Q: Which surface of the target, a 3'-5' exonuclease from Bacillales, does this nanobody cover?

The target sequence is: MKIFNGKVVCPRCDGNGLVYKSKITNLDLIIYICDECEACWKDEKIRLENFQDLTTFLESKGLTYKDAQIHDLGYEWKS

The starting nanobody is: QLQLVESGGGLVQPGGSLRLSCEASGFTVDGYIQYWYRQAPGKQRELVAFIGRLGRTRYADSVKGRFTISRDNAKNTVYLQMNSLRPEDTAIYYCVTKDFRGLTVDPYWGKGTPVTVSS

A model of the two together, with the target as the first chain:
Amino acid sequence: MKIFNGKVVCPRCDGNGLVYKSKITNLDLIIYICDECEACWKDEKIRLENFQDLTTFLESKGLTYKDAQIHDLGYEWKS
Amino acid sequence: QLQLVESGGGLVQPGGSLRLSCEASGFTVDGYIQYWYRQAPGKQRELVAFIGRLGRTRYADSVKGRFTISRDNAKNTVYLQMNSLRPEDTAIYYCVTKDFRGLTVDPYWGKGTPVTVSS
């Protein structure tokens, strides 16, 4: 897992995306989201083999982007 | 089927402003990540800004505070408002769409719109 200036680098985005921590409040669930490609992870193990697409993940929970209530918890969750 | 058409480029003096537009067809702009890239003569393409499907934006450090990316879903259009332009902003500006939901990501690039900042 790569860290740049205290922020987690997305393993999928070829070095540009940064992973931020979020809470999906209507599921009471913590999720980690790349700010570029919107790959997501359900825990702090940010690995290329473990990602899901955010749209696919939300649909599996019966939500769309419009329905999800996502609260931003910031980029420096690992430090 | 997918089309991205940039407009709004031109010649402007330092300190001036331009608004670039990118009209999309064949998809909805709020369903994909939208980017502006630029390439100056003899230089590599560089990311300028992007707007995610959730509306989250990020900017290259060289343009932060001067440029604003936005999206108008009713017009299916992405904008780049460029203020306080400098000669080093001279480049061809490209609208880019990427769909990361599949295993293979094929970015689609517009044809580009040239911006020249010169006195």
């Amino acid at each position: 897992m790569k860290i740049f200036n205290g922020k987690v680098v997305c393993p999928r985005c070829d070095g540009n995306g940064l992973v931020y921590k979020s809470k999906i409040t209507n599921l009471d669930l913590i999720i980690y989201i790349c700010d570029e490609c919107e790959a997501c992870w359900k825990d702090e193990k940010i690995r290329l083999e473990n990602f899901q697409d955010l749209t696919t993940f939300l649909e599996s929970k019966g939500l769309t982007y419009k329905d999800a209530q996502i609260h931003d918890l910031g980029y420096e969750w690992k430090s | 089927q997918l089309q991205l058409v940039e407009s709004g480029g031109g010649l402007v003096q330092p300190g001036g402003s331009l608004r670039l537009s990118c009209e999309a067809s064949g998809f909805t702009v709020d369903g994909y990540i939208q980017y502006w890239y630029r390439q100056a003569p003899g230089k590599q393409r560089e990311l300028v800004a992007f707007i995610g499907r959730l509306g989250r934006t990020r900017y290259a450090d060289s343009v932060k505070g001067r440029f604003t990316i936005s999206r108008d879903n009713a017009k299916n259009t992405v904008y780049l408002q460029m203020n306080s332009l400098r000669p080093e902003d001279t480049a061809i500006y490209y609208c880019v769409t990427k769909d990361f939901r599949g295993l293979t990501v094929d970015p689609y690039w517009g044809k580009g719109t040239p911006v020249t900042v010169s006195s």

A: It covers an acidic patch of loop and strand around target D35, E36 and E38, bordered by R12 and by nonpolar side chains such as L54 and I70. The structures and outcomes here are all model predictions, untested by experiment. Numbering runs sequentially along each chain, without an antibody scheme.

Q: What happens with the binder edits F50L and R53P, in CDR2?

A: The design is predicted to bind far worse than the start. F50 lies against target D35 and E36, while R53 forms salt bridges with target E38 and D53. Proline has neither the charge nor a backbone NH, but the variant cannot be placed reliably, so its contacts are unknown.

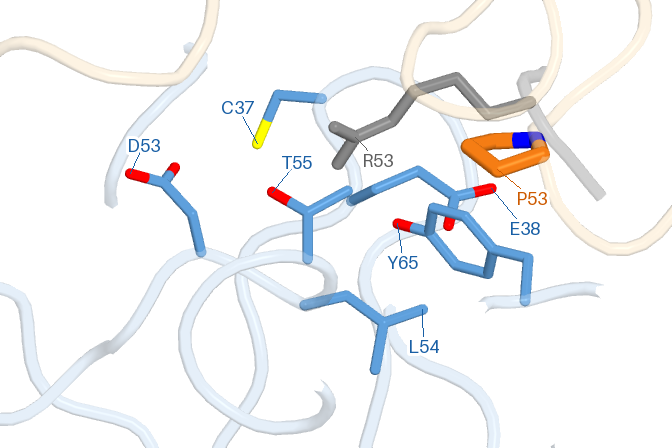
R53P near target E38, D53 and Y65, with the old side chain gray, the new one orange and target residues blue. Dashes in these pictures mark polar contacts in a single prediction; the text counts only contacts that most of the models share.

Q: And G52N, in the same loop?

A: Predicted binding is better, making this the running best. Glycine only grazes target E38, whereas asparagine hydrogen-bonds to it and to the target D35 backbone. That probably outweighs the contacts lost by binder R101 and G102.

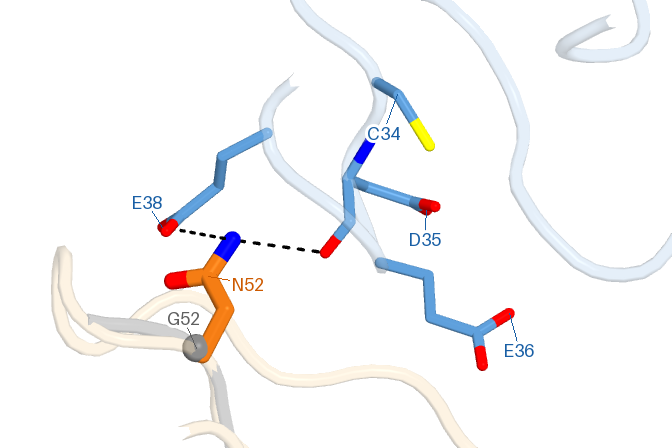
G52N beside target D35 and E38.

Q: With N52 carried forward, what about F50P and R56G?

A: This is predicted to bind far worse. The edits remove F50's ring and R56's side chain, which pairs with target D72, hydrogen-bonds to Y75 and rests against Y20. No dependable binding arrangement emerges.

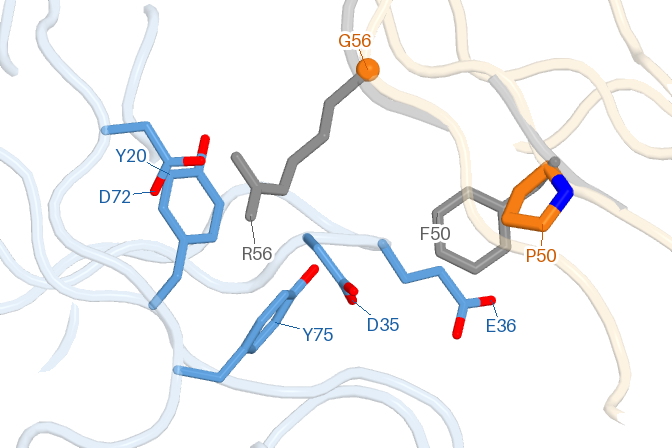
F50P and R56G, overlaid on the earlier pose, near target Y20, D35 and D72.

Q: How about I33Y in CDR1 with F100W in CDR3?

A: Binding is expected to be far worse than the running best's. I33 skims target E36 and C37, and F100 sits against target R12 and C37. Larger rings may crowd this area, though the new complex is too uncertain to tell.

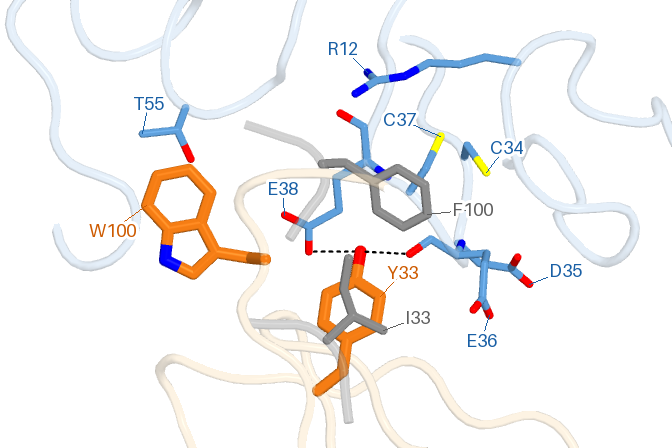
I33Y and F100W around target R12, E36 and C37.

Q: What does F50Y do alone?

A: It is predicted to bind about equally well, so F50 stays. Tyrosine keeps the ring's contacts with target D35 and E36 and adds a hydrogen bond to D35, which may only repay the cost of shedding water.

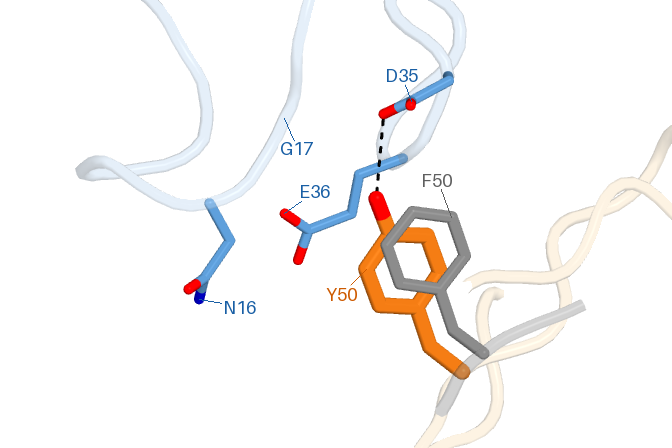
F50Y beside target D35 and E36.

Q: And I33L with F100Y?

A: The pair is predicted to bind worse. L33 settles against target E36, but the ring at 100 leaves target R12 and C37 for E38. Binder R53 also loses its salt bridge to target D53, suggesting an unfavorable rearrangement.

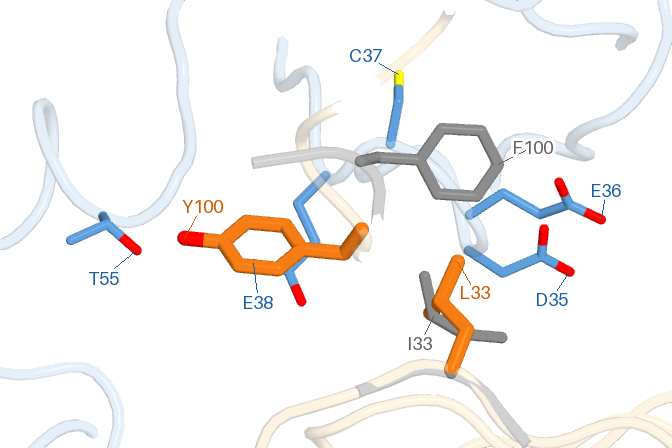
I33L and F100Y near target E36, C37 and E38, with the old binder overlaid on the new pose.

Q: What about Y35S, in CDR1, with F50H?

A: Modelled binding is worse. Serine hardly reaches target E36, to which Y35 hydrogen-bonds. H50 bonds to E36 instead, but binder N52 and L54 lose backbone hydrogen bonds with target D35 and E38, which may loosen CDR2.

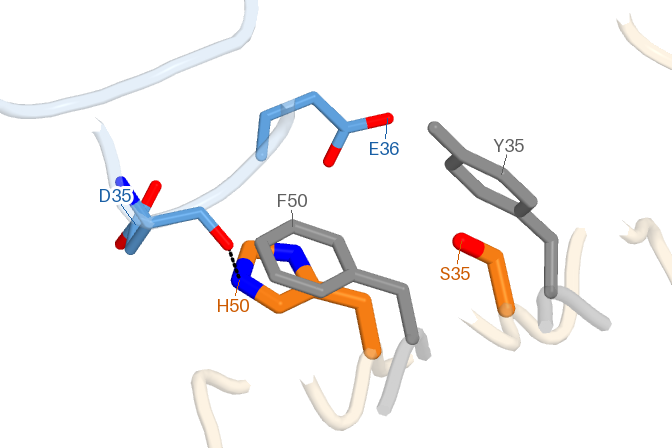
Y35S and F50H facing target D35 and E36.

Q: How does R58K, in CDR2, fare with F100Y?

A: This design is predicted to bind far better and becomes the running best. K58 keeps arginine's salt bridge to target D35 and its bond to the N16 backbone, while letting go of L18. Y100 retains target R12 and C37 and also reaches C13. Neither edit can be credited alone.

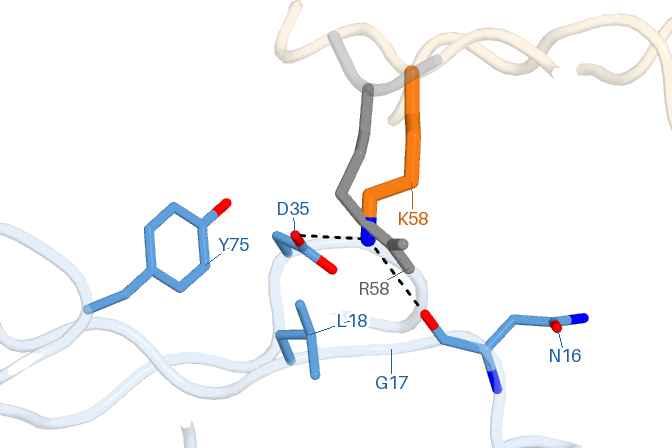
R58K among target N16, L18 and D35.

Q: From there, what do L54I and K58R do?

A: They make predicted binding far worse. Isoleucine misses target I70, which leucine reaches, and binder R53 loses hydrogen bonds to target T55 and Y65. R58 regains target L18, yet either edit could contribute to the decline.

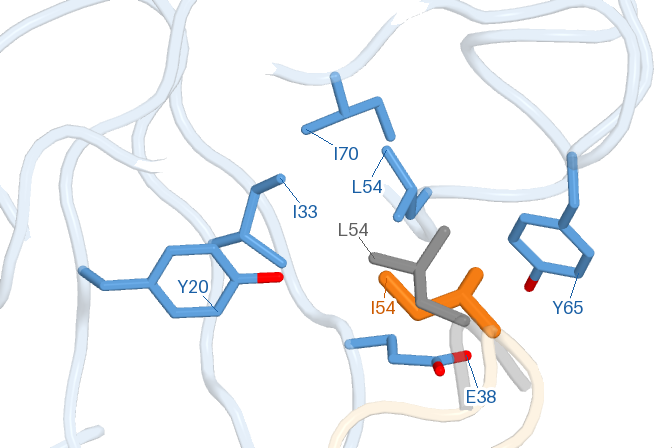
Binder L54I near target L54, Y65 and I70.

Q: And I33M with R56V?

A: Far worse binding is predicted. I33 touches target C37, and R56 reaches target D72 and Y75 with polar bonds that short, uncharged valine cannot make. With no trustworthy placement of the variant, methionine's part is unclear.

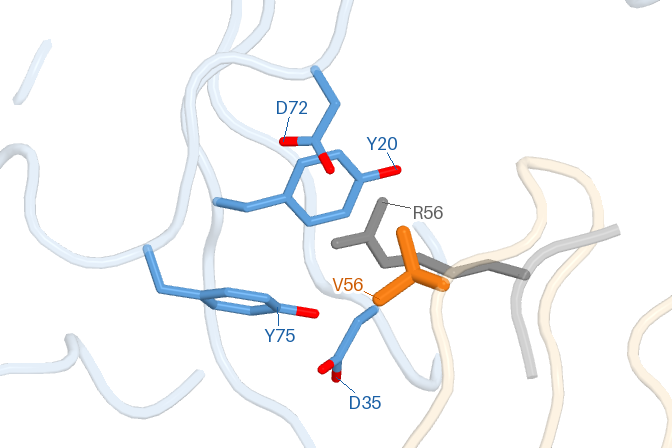
R56V near target Y20, D72 and Y75.

Q: What comes of L54H with Y100K?

A: The design is expected to bind far worse. Histidine hydrogen-bonds to target E38 but gives up target L54 and I70. Lysine finds no lasting partner where tyrosine covers target R12, C13 and C37. Lost nonpolar contact is a plausible cause.

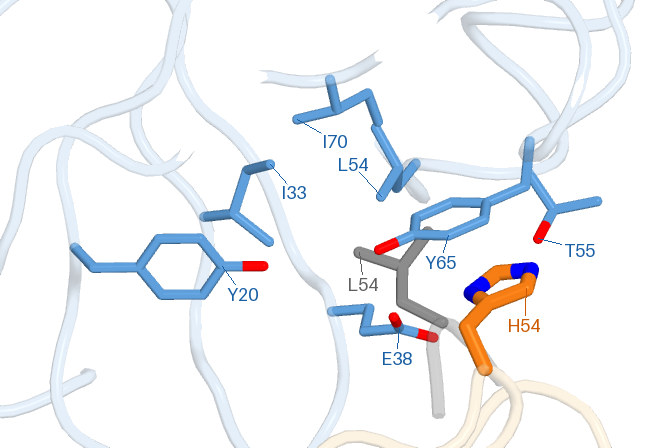
Binder L54H near target E38, L54 and I70.

Q: Suppose the edits are F50L and Y100L?

A: Predicted binding is far worse. L50 keeps target E36 but loses D35, and L100 lies against target C37, holding R12 only through its backbone. Leucine seems a poor substitute for broad, flat rings in this pairing.

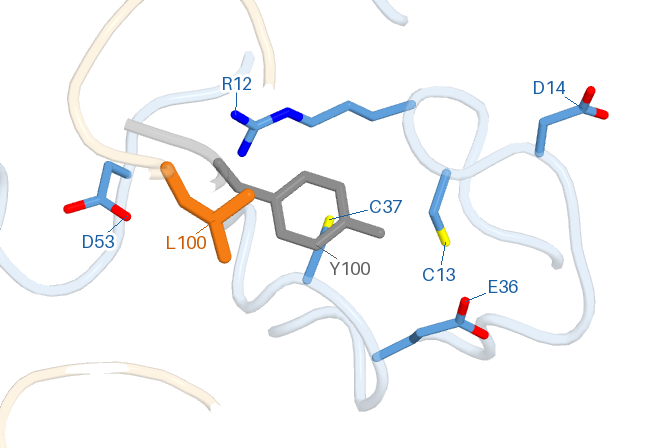
Y100L beside target R12, C13 and C37.

Q: What about F50K with R56N?

A: This is predicted to bind far worse. Lysine might seem suited to target D35 and E36, but it replaces the ring lying against them, and asparagine cannot form R56's salt bridge with target D72. The new contacts cannot be modelled confidently.

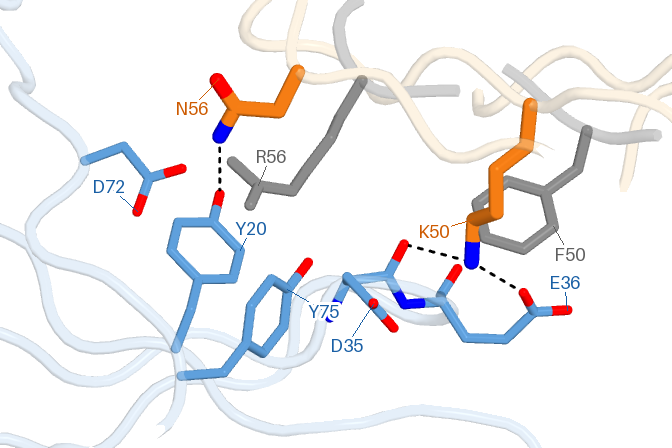
F50K and R56N near target D35, E36 and D72.

Q: And L54Y by itself?

A: That edit alone makes expected binding far worse. Tyrosine gains target L58 and a hydrogen bond to T55, but loses target I70 and the backbone bond to E38. Leucine's shape apparently fits this hydrophobic spot more closely.

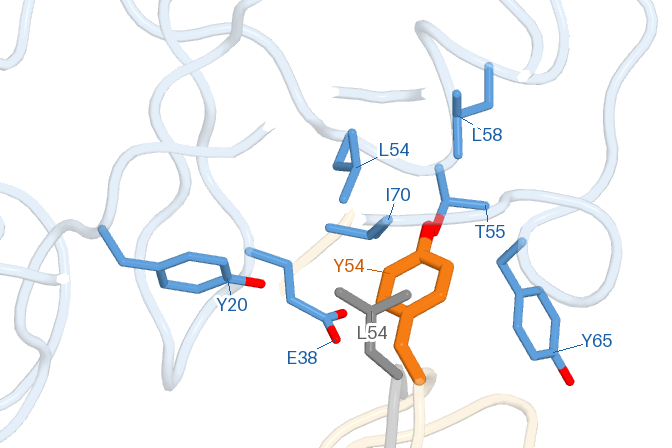
Binder L54Y among target E38, T55, L58 and I70.

Q: What does Y100K do on its own?

A: It is predicted to bind far worse. Lysine keeps the backbone bond to target R12 and touches C37, but no longer lies against R12 and C13. Losing the ring probably matters, as may placing a positive charge near arginine.

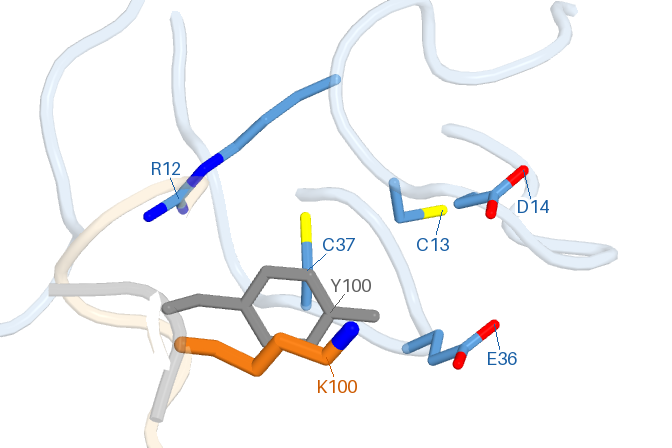
Y100K beside target R12, C13 and C37.

Q: How about G31S, in CDR1, with R53K?

A: Better binding is predicted, and both edits join the running best. Neither residue at binder position 31 makes lasting contact. K53 keeps hydrogen bonds to target E38 and T55, losing arginine's salt bridges but also its closeness to positive target R12. Reduced repulsion may help, though the edits are not separated.

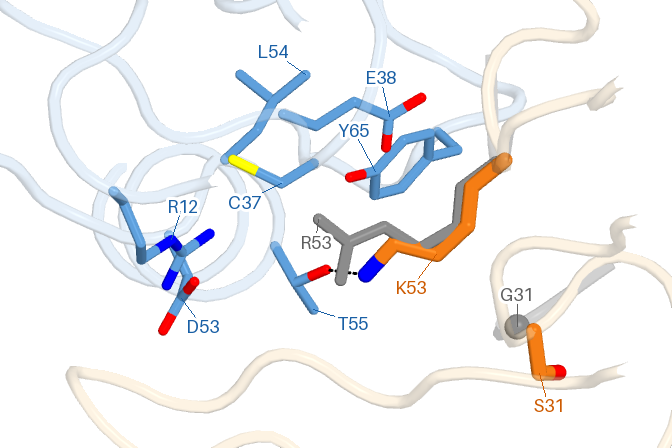
G31S and R53K with target R12, E38, D53 and T55.

Q: What about N52I with L103Q, in CDR3?

A: Modelled binding is far worse. Isoleucine touches target E36 and E38 but cannot make asparagine's hydrogen bonds. Glutamine only brushes target L48 and F51, where leucine nestles. Each edit seems to mismatch the polarity of its surroundings.

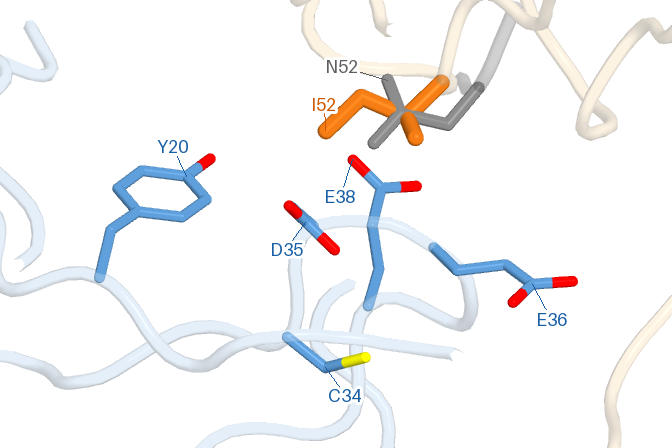
N52I near target D35, E36 and E38.

Q: And F50Y with G102S?

A: The design is predicted to bind worse. Y50 adds hydrogen bonding to target D35, but S102 loses glycine's backbone bonds to target R12 and D53, and binder L103 leaves target L48 and F51. Since F50Y alone is neutral in an earlier design, serine is the likelier cause.

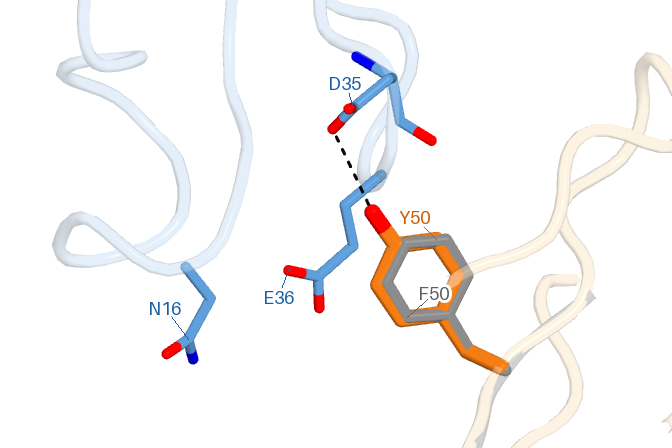
F50Y with target N16, D35 and E36.

Q: What do F50H and K58H do together?

A: Expected binding is worse. H50 trades the ring's contact with target D35 for a bond to its backbone. H58, shorter than lysine and mostly neutral, loses the D35 salt bridge and scarcely reaches target N16, which may explain the decline.

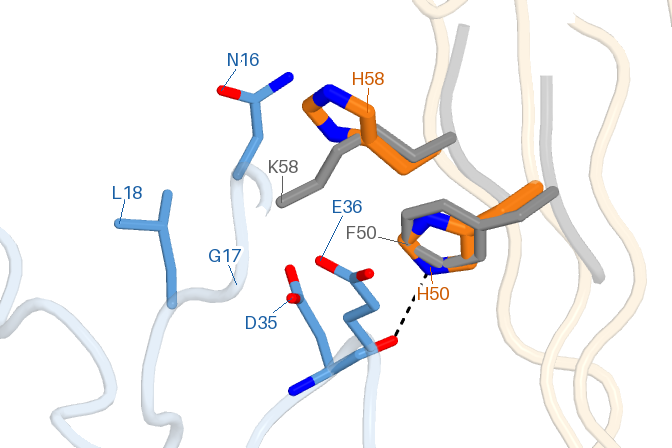
F50H and K58H near target N16, D35 and E36.

Q: Which design ranks highest overall?

A: The one carrying G31S, G52N, R53K, R58K and F100Y. It has a confidently modelled interface and is predicted to bind far better than the start.

Its sequence is: QLQLVESGGGLVQPGGSLRLSCEASGFTVDSYIQYWYRQAPGKQRELVAFINKLGRTKYADSVKGRFTISRDNAKNTVYLQMNSLRPEDTAIYYCVTKDYRGLTVDPYWGKGTPVTVSS

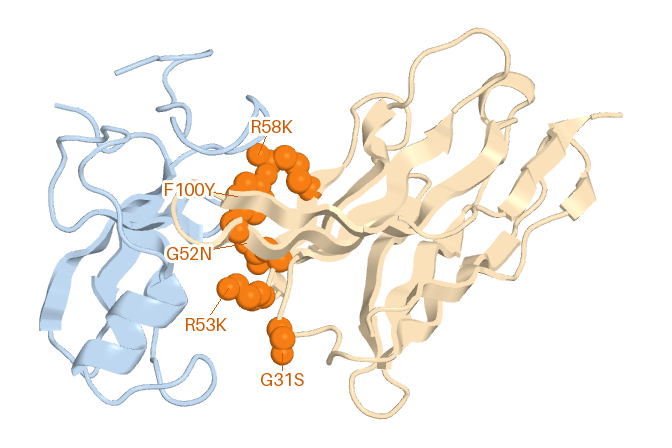
The final complex, with the target pale blue, the binder pale orange and side chains that differ from the start as orange spheres.

Q: So what does this target want from a binder?

A: The predictions favor polar partners for its acidic residues: binder Y35 for target E36, N52 and K53 for target E38, K58 for target D35, and R56 for target D72. They also favor phenylalanine or tyrosine at binder position 50, leucine at 54 reaching target I70, and tyrosine at 100 covering target R12, C13 and C37. Binder G102 supplies backbone hydrogen bonds, and L103 meets hydrophobic target L48 and F51.

They argue most directly against tyrosine at 54 and lysine at 100. Paired edits also caution against proline in CDR2, a shorter, uncharged side chain at 56, and losing the ring at 50. An added hydrogen bond or positive charge is not favored for its own sake, especially when it displaces a close fit.